# Side-chain edits at the interface of a nanobody and a SET domain methyltransferase

The starting design is a nanobody modelled against a SET domain-containing protein-lysine N-methyltransferase from Mesorhizobium sp. All structures and outcomes here are computed rather than measured, with each effect obtained by comparing predicted interfaces.

Target sequence: MTDRIFDRCNAVYVKNVRCKGRGVFANVPFKVGDVIDRAPTWAFEGDEATILNRTGLIEYYFVRDDLQREGNNRVVGYVVFGFISLVNHSSNPNAETIWTDGEAGAWASIVAIKDIMVDEEITHRYKNIPDYPSKVKFIE

Starting nanobody: QVQLQESGGGLVQAGGSLRLSCAASGSGVRINIMTWYRQAPGKQREWVATMFTNIENEYASSVEGRFTLSRDNAKNTVYLQMNSLKPEDTAVYYCNLLYNGKSYWGQGTQVTVSS

This is the structural model for those sequences.
Amino acid sequence: MTDRIFDRCNAVYVKNVRCKGRGVFANVPFKVGDVIDRAPTWAFEGDEATILNRTGLIEYYFVRDDLQREGNNRVVGYVVFGFISLVNHSSNPNAETIWTDGEAGAWASIVAIKDIMVDEEITHRYKNIPDYPSKVKFIE
Amino acid sequence: QVQLQESGGGLVQAGGSLRLSCAASGSGVRINIMTWYRQAPGKQREWVATMFTNIENEYASSVEGRFTLSRDNAKNTVYLQMNSLKPEDTAVYYCNLLYNGKSYWGQGTQVTVSS
């Protein structure tokens, strides 16, 4: 078994983006299919969503729209503990947030869908926008 | 459209080995993130291992050190080498591809480990 230590530190950085708040930027180049960041999540259900929607977290949590999601009263959203939560929306993104399973439940991964150069802002497309509360910001 | 085909399952004695294959087909499809799951009768589907393009592969603690992921990009195929098999590894093994925002599943391949 190899003892390789995989170091992803300093692959991205955060800075203010005029009129958008913070954004996430490439500090190294990425090729299509590269994982830019991976982060653990905390899942929450409808009762918790009612409370969270009254807090600043409404701007940072995610809704999944994958084939395993059933239209029931279980999980309605995820808090992602990583840079993915700071990635801005674009209708023409260079990355995509996807959900992967792991030992302790769901992880969010953001994956390049175009080649990304150093200092380019990383963006993804929000899904399920019609299901979001009206206060959730949608910034191109 | 994207299709996945698992193969390589079978009956094996405890302590033996099998290599599962998951071949992806479809116009322009590339293996970005490929995950193996397994499901034993009467149990929930269990995550086994995930292959990434540019970071270390990940394994469930129950299989780490015994199972190894590899890939053949020319064949668009991911392999799961399963060594030191135990009766507890008996399950239907499924591969899952995350591609262009969609999740694709194979039909599954049966692995049976006799004691």
């Amino acid at each position: 078994m190899t003892d390789r230590i995989f170091d992803r530190c300093n692959a991205v950085y955060v800075k203010n983006v005029r009129c958008k708040g913070r954004g996430v930027f490439a500090n190294v180049p990425f090729k299509v299919g590269d994982v830019i960041d991976r982060a653990p999540t905390w899942a929450f259900e409808g009762d918790e969503a009612t409370i969270l929607n009254r807090t600043g977290l409404i701007e940072y949590y995610f809704v999944r729209d994958d084939l395993q999601r059933e239209g029931n009263n279980r999980v309605v959203g995820y808090v992602v503990f990583g840079f993915i939560s700071l990635v801005n929306h674009s209708s023409n993104p260079n990355a995509e947030t996807i959900w992967t399973d792991g030992e302790a439940g769901a992880w969010a991964s953001i994956v390049a869908i175009k080649d990304i150069m150093v200092d380019e802002e990383i963006t993804h497309r929000y899904k399920n926008i019609p299901d979001y509360p009206s206060k959730v910001k949608f910034i191109e | 459209q994207v299709q996945l085909q698992e193969s390589g399952g079978g009956l094996v004695q405890a302590g033996g080995s099998l290599r599962l294959s998951c071949a992806a087909s479809g116009s322009g499809v590339r293996i970005n993130i490929m995950t193996w799951y397994r499901q034993a009768p009467g149990k929930q589907r269990e995550w086994v291992a995930t292959m990434f393009t540019n970071i270390e592969n990940e394994y469930a603690s129950s299989v780490e050190g015994r199972f190894t992921l590899s890939r053949d990009n020319a064949k668009n195929t991911v392999y799961l080498q399963m060594n030191s098999l135990k009766p507890e590894d008996t399950a239907v093994y499924y591969c899952n591809l995350l591609y262009n925002g969609k999740s694709y599943w194979g039909q599954g391949t049966q692995v049976t480990v006799s004691s």

Numbering is sequential along each chain and follows no antibody scheme. The nanobody's CDR2 lies along a target loop, where T53 and N54 hydrogen-bond to the backbone of target G33 and V35, respectively. Binder F52 and I55 also rest against V35, and binder E58 forms a salt bridge with target R38. Binder I33 in CDR1 and L98 in CDR3 meet target I98 on a strand, while framework residues Y37, W47 and S61 engage target D101 to E103.

Each variant is built from, and compared with, the baseline: the best design at that point.

## 1. Variant I33S, T53I, N54S, N100Y

Together, I33S, T53I, N54S and N100Y are predicted to be harmful. The variant cannot be placed reliably, so any explanation rests on the old contacts. Serine offers less hydrophobic surface to target I98, and the CDR2 edits may disturb the hydrogen bonds to the target backbone.

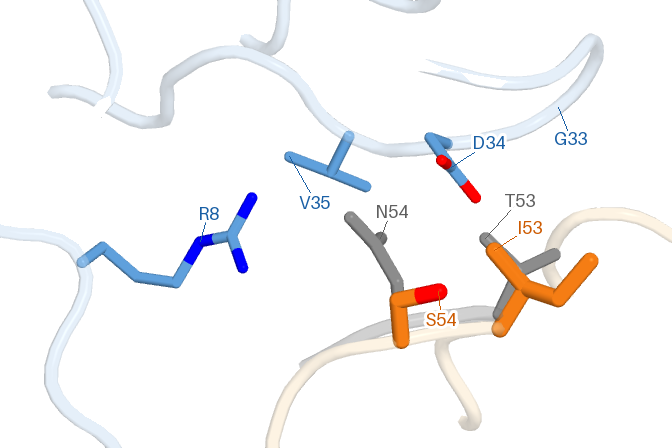
N54S and T53I, overlaid on the baseline pose near target R8, G33, D34 and V35, with old side chains gray, new ones orange and target residues blue. In every panel, a dashed line is a polar contact in that particular model; the discussion ignores those that don't recur across predictions.

## 2. Variant F52A, N100H

F52A with N100H gives a poorer predicted binder, whose pose is uncertain. Alanine removes the ring that covers target V35 and R38. This plausibly matters more than replacing binder N100, which only grazes target E96, but the edits are not separated.

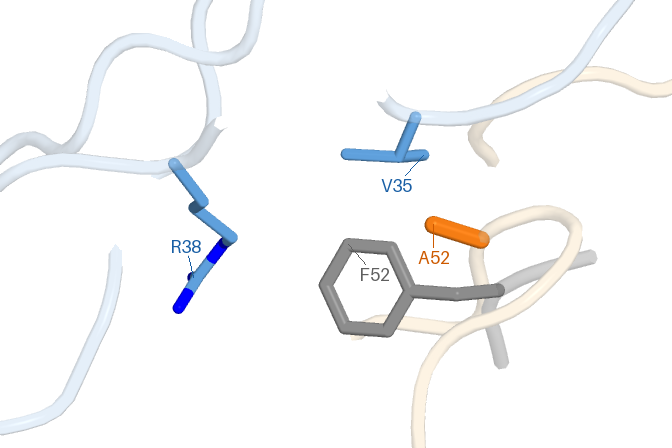
F52A beside target V35 and R38.

## 3. Variant E58W

E58W alone is predicted to be deleterious. No dependable pose emerges, but a bulky, neutral indole cannot reproduce the salt bridge to target R38, suggesting that the negative charge is useful.

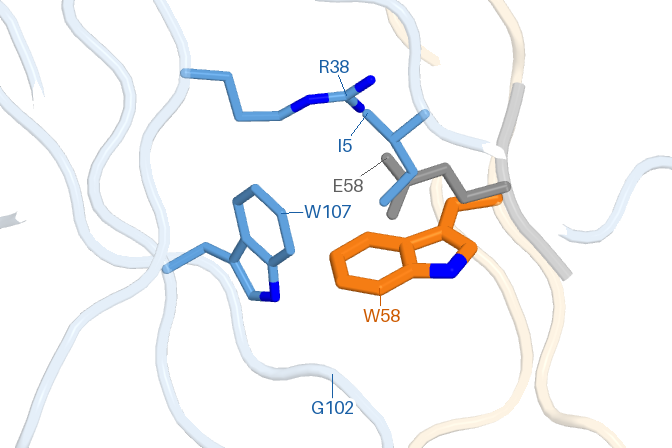
E58W with target I5, R38, G102 and W107.

## 4. Variant R30N, T53F, E56V, S103A

With R30N, T53F, E56V and S103A, predicted binding is reduced. Phenylalanine lacks the hydroxyl that T53 can offer target G33, and valine removes an acid beside target R4. Binder R30 and S103 have little contact to lose. Without a trustworthy pose, the cause remains open.

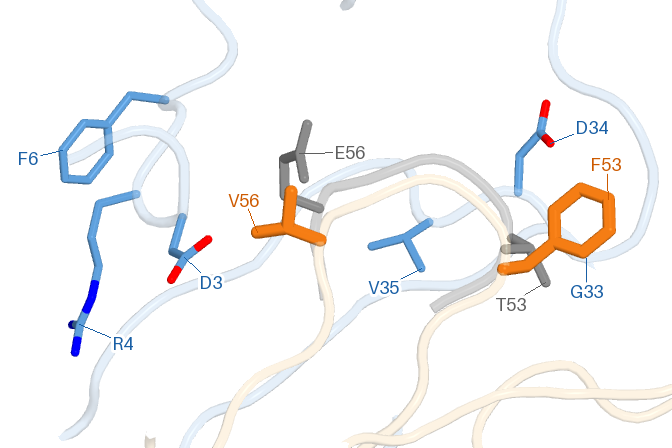
T53F and E56V near target R4, F6, G33 and V35.

## 5. Variant I33V, E56P, E58D, K102R

The set I33V, E56P, E58D and K102R is predicted to be neutral and is not carried forward. Valine still reaches target I98, though no longer T100, and aspartate preserves the salt bridge to target R38. Proline gives up contact with target R4, while binder position 102 stays off the interface. Shorter side chains of similar chemistry appear tolerable at 33 and 58.

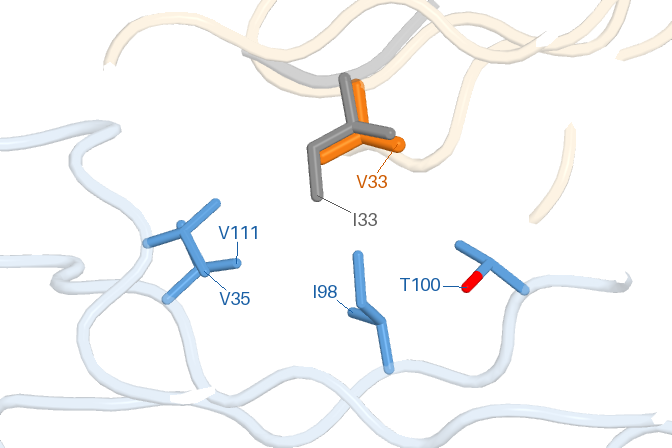
I33V among target V35, I98, T100 and V111.

## 6. Variant L98I

L98I is predicted to be helpful and enters the baseline. Both leucine and isoleucine sit against target I98, so the contacts do not explain the gain. Branching closer to the backbone may simply fit this CDR3 site better.

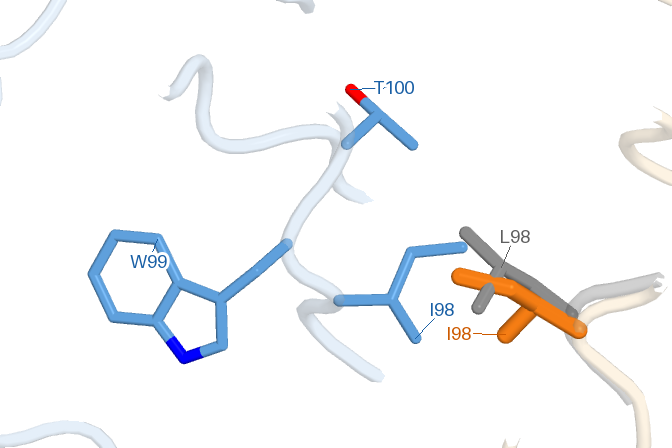
Binder L98I opposite target I98, W99 and T100.

## 7. Variant I33L, I55L, I98F, G101A

I33L, I55L, I98F and G101A are predicted to destabilize the complex severely. The binder's placement becomes unclear. Both side chains facing target I98 change shape, as does the one against target I5 and V35, so retaining hydrophobic character is apparently not enough.

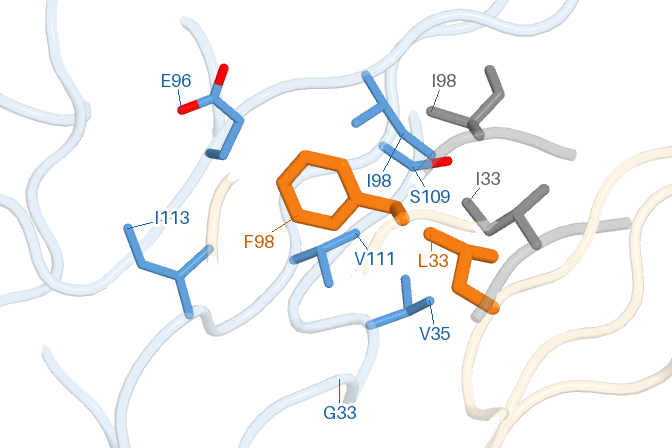
Binder I33L and I98F near target V35, E96, I98 and V111.

## 8. Variant N32Y, I98Q

N32Y with I98Q makes a far better predicted binder, which becomes the baseline. Where asparagine only brushes the target, tyrosine spreads across target V32, G33, V111 and I113. Glutamine keeps contact with target I98, reaches D66 and W99, and hydrogen-bonds to the W99 backbone, which isoleucine's side chain cannot do.

Elsewhere, binder I33 gains target V111, and binder N100 and S103 form hydrogen bonds with target E96 and D66, respectively. Broader packing and added polar bonds probably both contribute, although neither edit is tested alone.

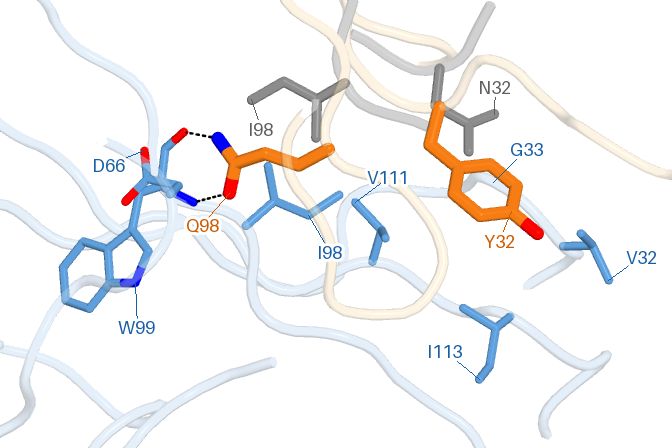
Binder N32Y and I98Q with target V32, G33, D66, I98, W99, V111 and I113.

## 9. Variant Y32E, T50P, N54S, Y99H

After Y32E, T50P, N54S and Y99H, predicted binding is sharply reduced, and no pose is well supported. Glutamate would bring charge to the largely nonpolar patch under tyrosine, and serine may fall short of the target V35 backbone. Proline could also distort the strand leading into CDR2.

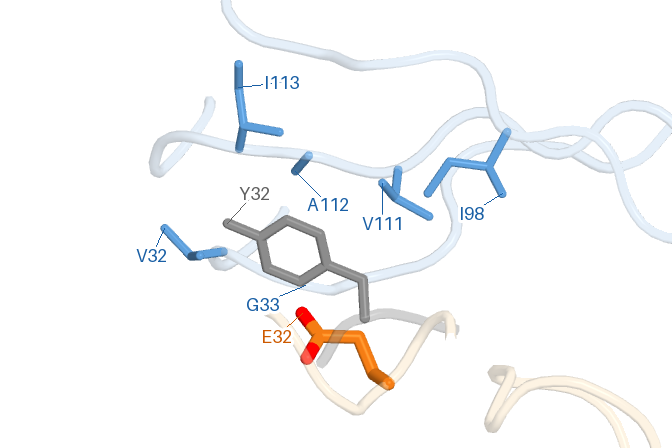
Y32E superimposed on the baseline pose near target V32, G33, V111 and I113.

## 10. Variant I33V, M34L, E56P, Y99K

I33V, M34L, E56P and Y99K are predicted to be beneficial, and all join the baseline. The contacts offer no clear reason. Valine retains target I98 but loses T100 and V111, and binder Y32 loses target V111 and I113. Binder L34 has no steady contact, while P56 and K99 merely skim target R4 and E96. Altered loop conformation or attraction between lysine and glutamate is conceivable.

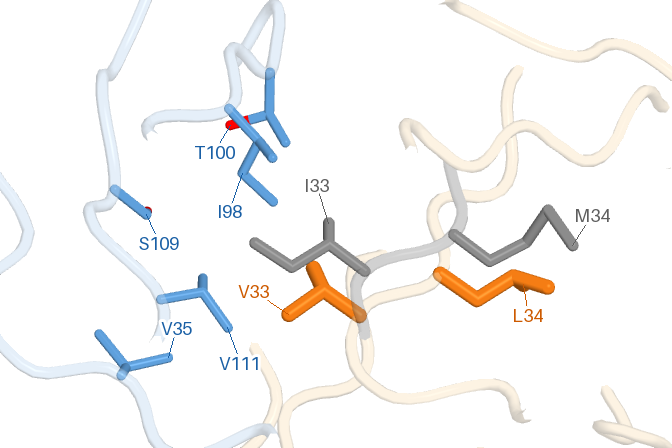
I33V and M34L with target V35, I98, T100 and V111.

## 11. Variant T53S, I55H

The pair T53S and I55H is predicted to be harmful. Serine keeps a hydroxyl yet loses the hydrogen bond to target G33, hinting that threonine's methyl group helps orient it. Histidine retains target V35 but not F6, and binder N54 no longer packs against V35.

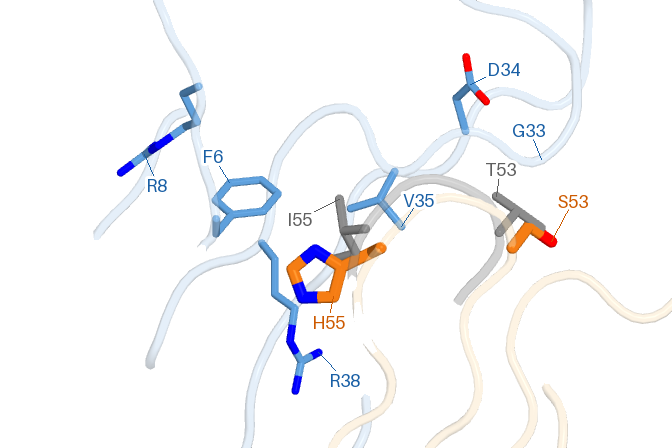
I55H and T53S near target F6, G33, D34 and V35.

## 12. Variant I55S, K99R

I55S and K99R reduce predicted binding. Serine loses target F6 and scarcely reaches V35, whereas arginine, like lysine, only grazes target E96. Binder T53 also loses its bond to target G33, so hydrophobic bulk at 55 may steady the neighbouring CDR2 residues.

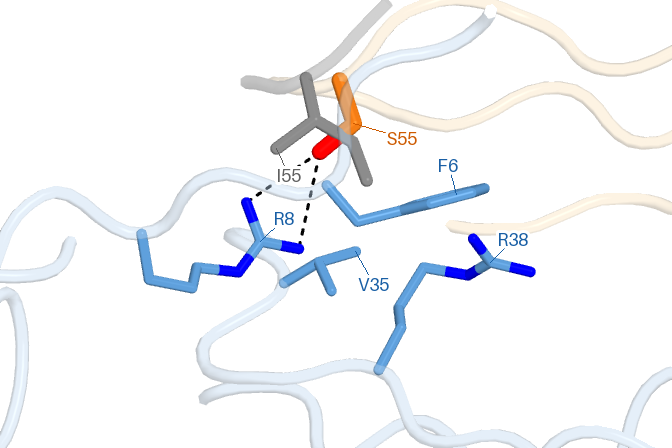
I55S beside target F6, R8, V35 and R38.

## 13. Variant V33L, F52I

V33L with F52I is predicted to be strongly deleterious. Leucine adds target S109, while isoleucine keeps target R38 but loses V35. Binder T53 lets go of target G33, and binder N54 trades packing against V35 for a hydrogen bond to target D34. Binder Y32 regains target V111, but the additions seemingly cannot offset a loosened CDR2.

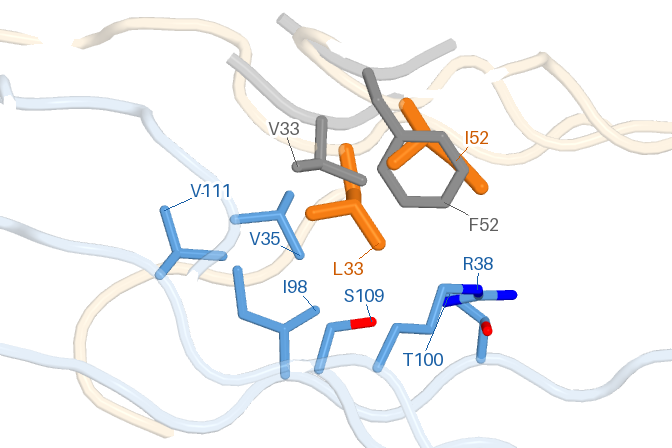
V33L and F52I among target V35, R38, I98 and S109.

## 14. Variant T35Y, N54W, I55E, G101S

Combining T35Y, N54W, I55E and G101S yields a far poorer predicted binder with no settled pose. Tryptophan probably disrupts the hydrogen bond to target V35, and glutamate suits the hydrophobic target F6 and V35 poorly. Tyrosine might also crowd target T100.

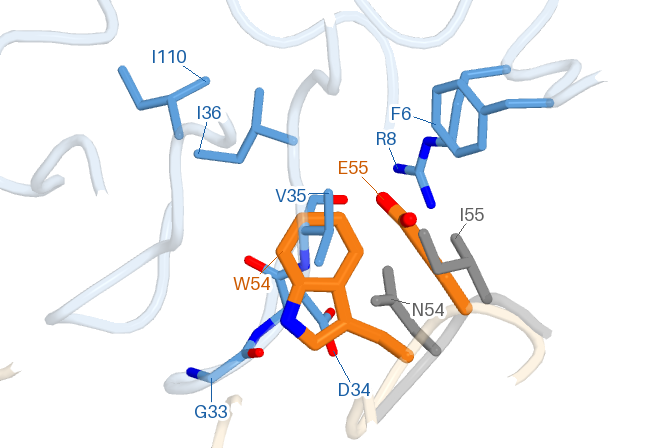
N54W and I55E placed on the baseline pose near target F6, R8, D34 and V35.

## 15. Variant Y32I, N54L, I55V, E58Y

Y32I, N54L, I55V and E58Y greatly reduce predicted binding. Although the new geometry is unresolved, leucine has no amide to offer the target V35 backbone, and tyrosine has no charge to pair with target R38. The smaller side chains at binder 32 and 55 may cost packing too.

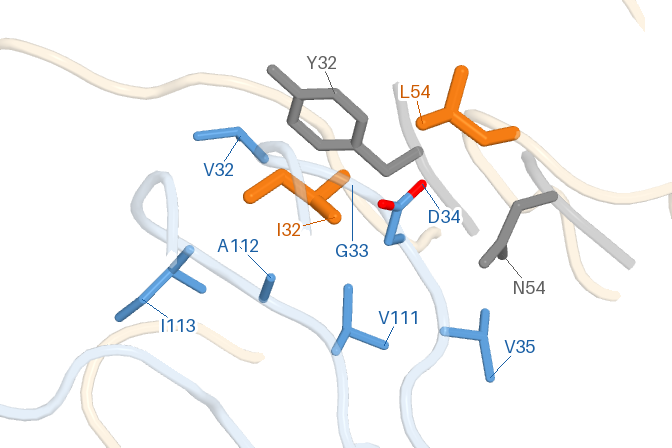
Y32I and N54L with target V32, G33, D34, V35 and V111.

## 16. Variant Y32A, T53Y

Y32A and T53Y are predicted to destabilize the complex. Both new residues still touch target G33, but alanine loses target V32, and tyrosine lacks threonine's hydrogen bond to the G33 backbone. Its hydroxyl presumably lies too far out to substitute.

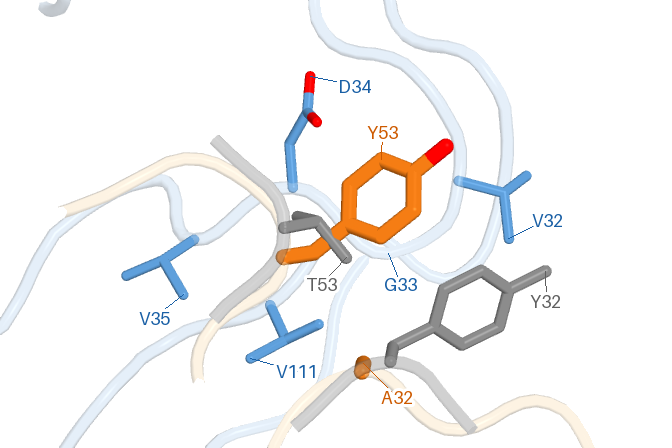
T53Y and Y32A near target V32, G33, D34 and V35.

## 17. Variant Y32R, N54V, I55D, E58Q

Jointly, Y32R, N54V, I55D and E58Q are predicted to be very harmful. The pose is too doubtful to interpret. Likely costs include new charges beside target V32 and F6, loss of the amide facing target V35, and removal of the charge opposite target R38.

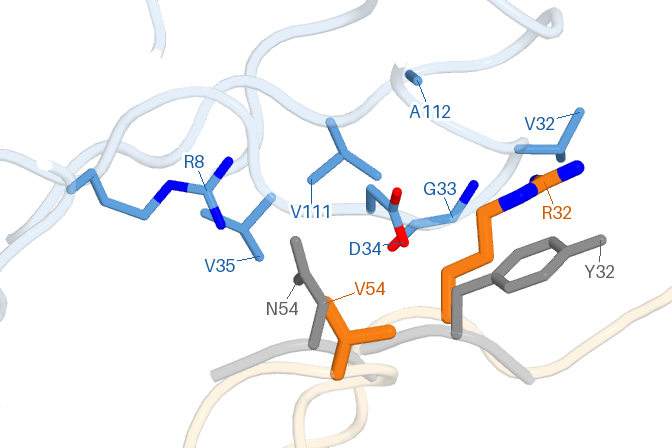
Y32R and N54V overlaid on the baseline pose near target V32, G33, D34 and V35.

## 18. Variant Y32L, T50E

Y32L with T50E is a much poorer predicted binder. Glutamate replaces a marginal contact with a salt bridge to target R38 and a hydrogen bond and packing at target T100. Leucine keeps target G33 and exchanges V32 for V111. However, the pose shifts, and framework W47 loses target D101. The attractive new contacts may come at the expense of the overall fit.

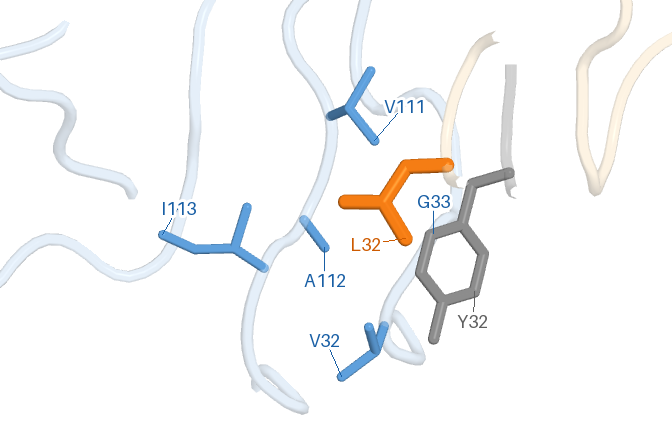
Y32L beside target V32, G33, V111 and I113.

## What the target wants from a binder

The best design is variant 10, a far better predicted binder than the start, with a confidently modelled interface. It carries N32Y, I33V, M34L, E56P, L98Q and Y99K.

Final nanobody: QVQLQESGGGLVQAGGSLRLSCAASGSGVRIYVLTWYRQAPGKQREWVATMFTNIPNEYASSVEGRFTLSRDNAKNTVYLQMNSLKPEDTAVYYCNLQKNGKSYWGQGTQVTVSS

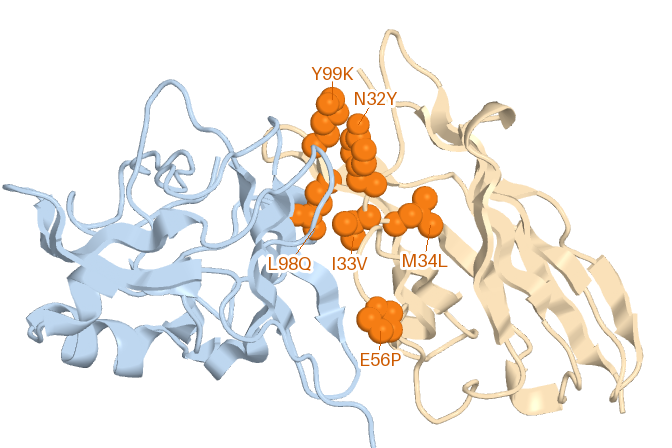
The final complex, with the target pale blue, the binder pale orange and side chains that differ from the start as orange spheres.

The predictions favor a CDR2 closely matched to the target loop at G33 to V35. Binder T53 and N54 supply compact polar groups for its backbone, aromatic F52 and hydrophobic I55 cover V35, and an acid at 58 pairs with target R38.

Beyond CDR2, they favor tyrosine at 32 over target V32 and G33, valine or isoleucine at 33 against target I98, and glutamine at 98 bonding to target D66 and W99. The backbone of binder N100 bonds to target E96. Framework Y37, W47 and S61 hold target D101 to E103, and framework R45 pairs with target E70, although no edit tests these four positions.

The predictions disfavor variants that replace binder residues 52 to 55, remove the acid at 58 or the ring at 32, put leucine at 33, or gain contacts while shifting the pose. Because most edits occur in groups, these preferences are firmer as a pattern than at any single position.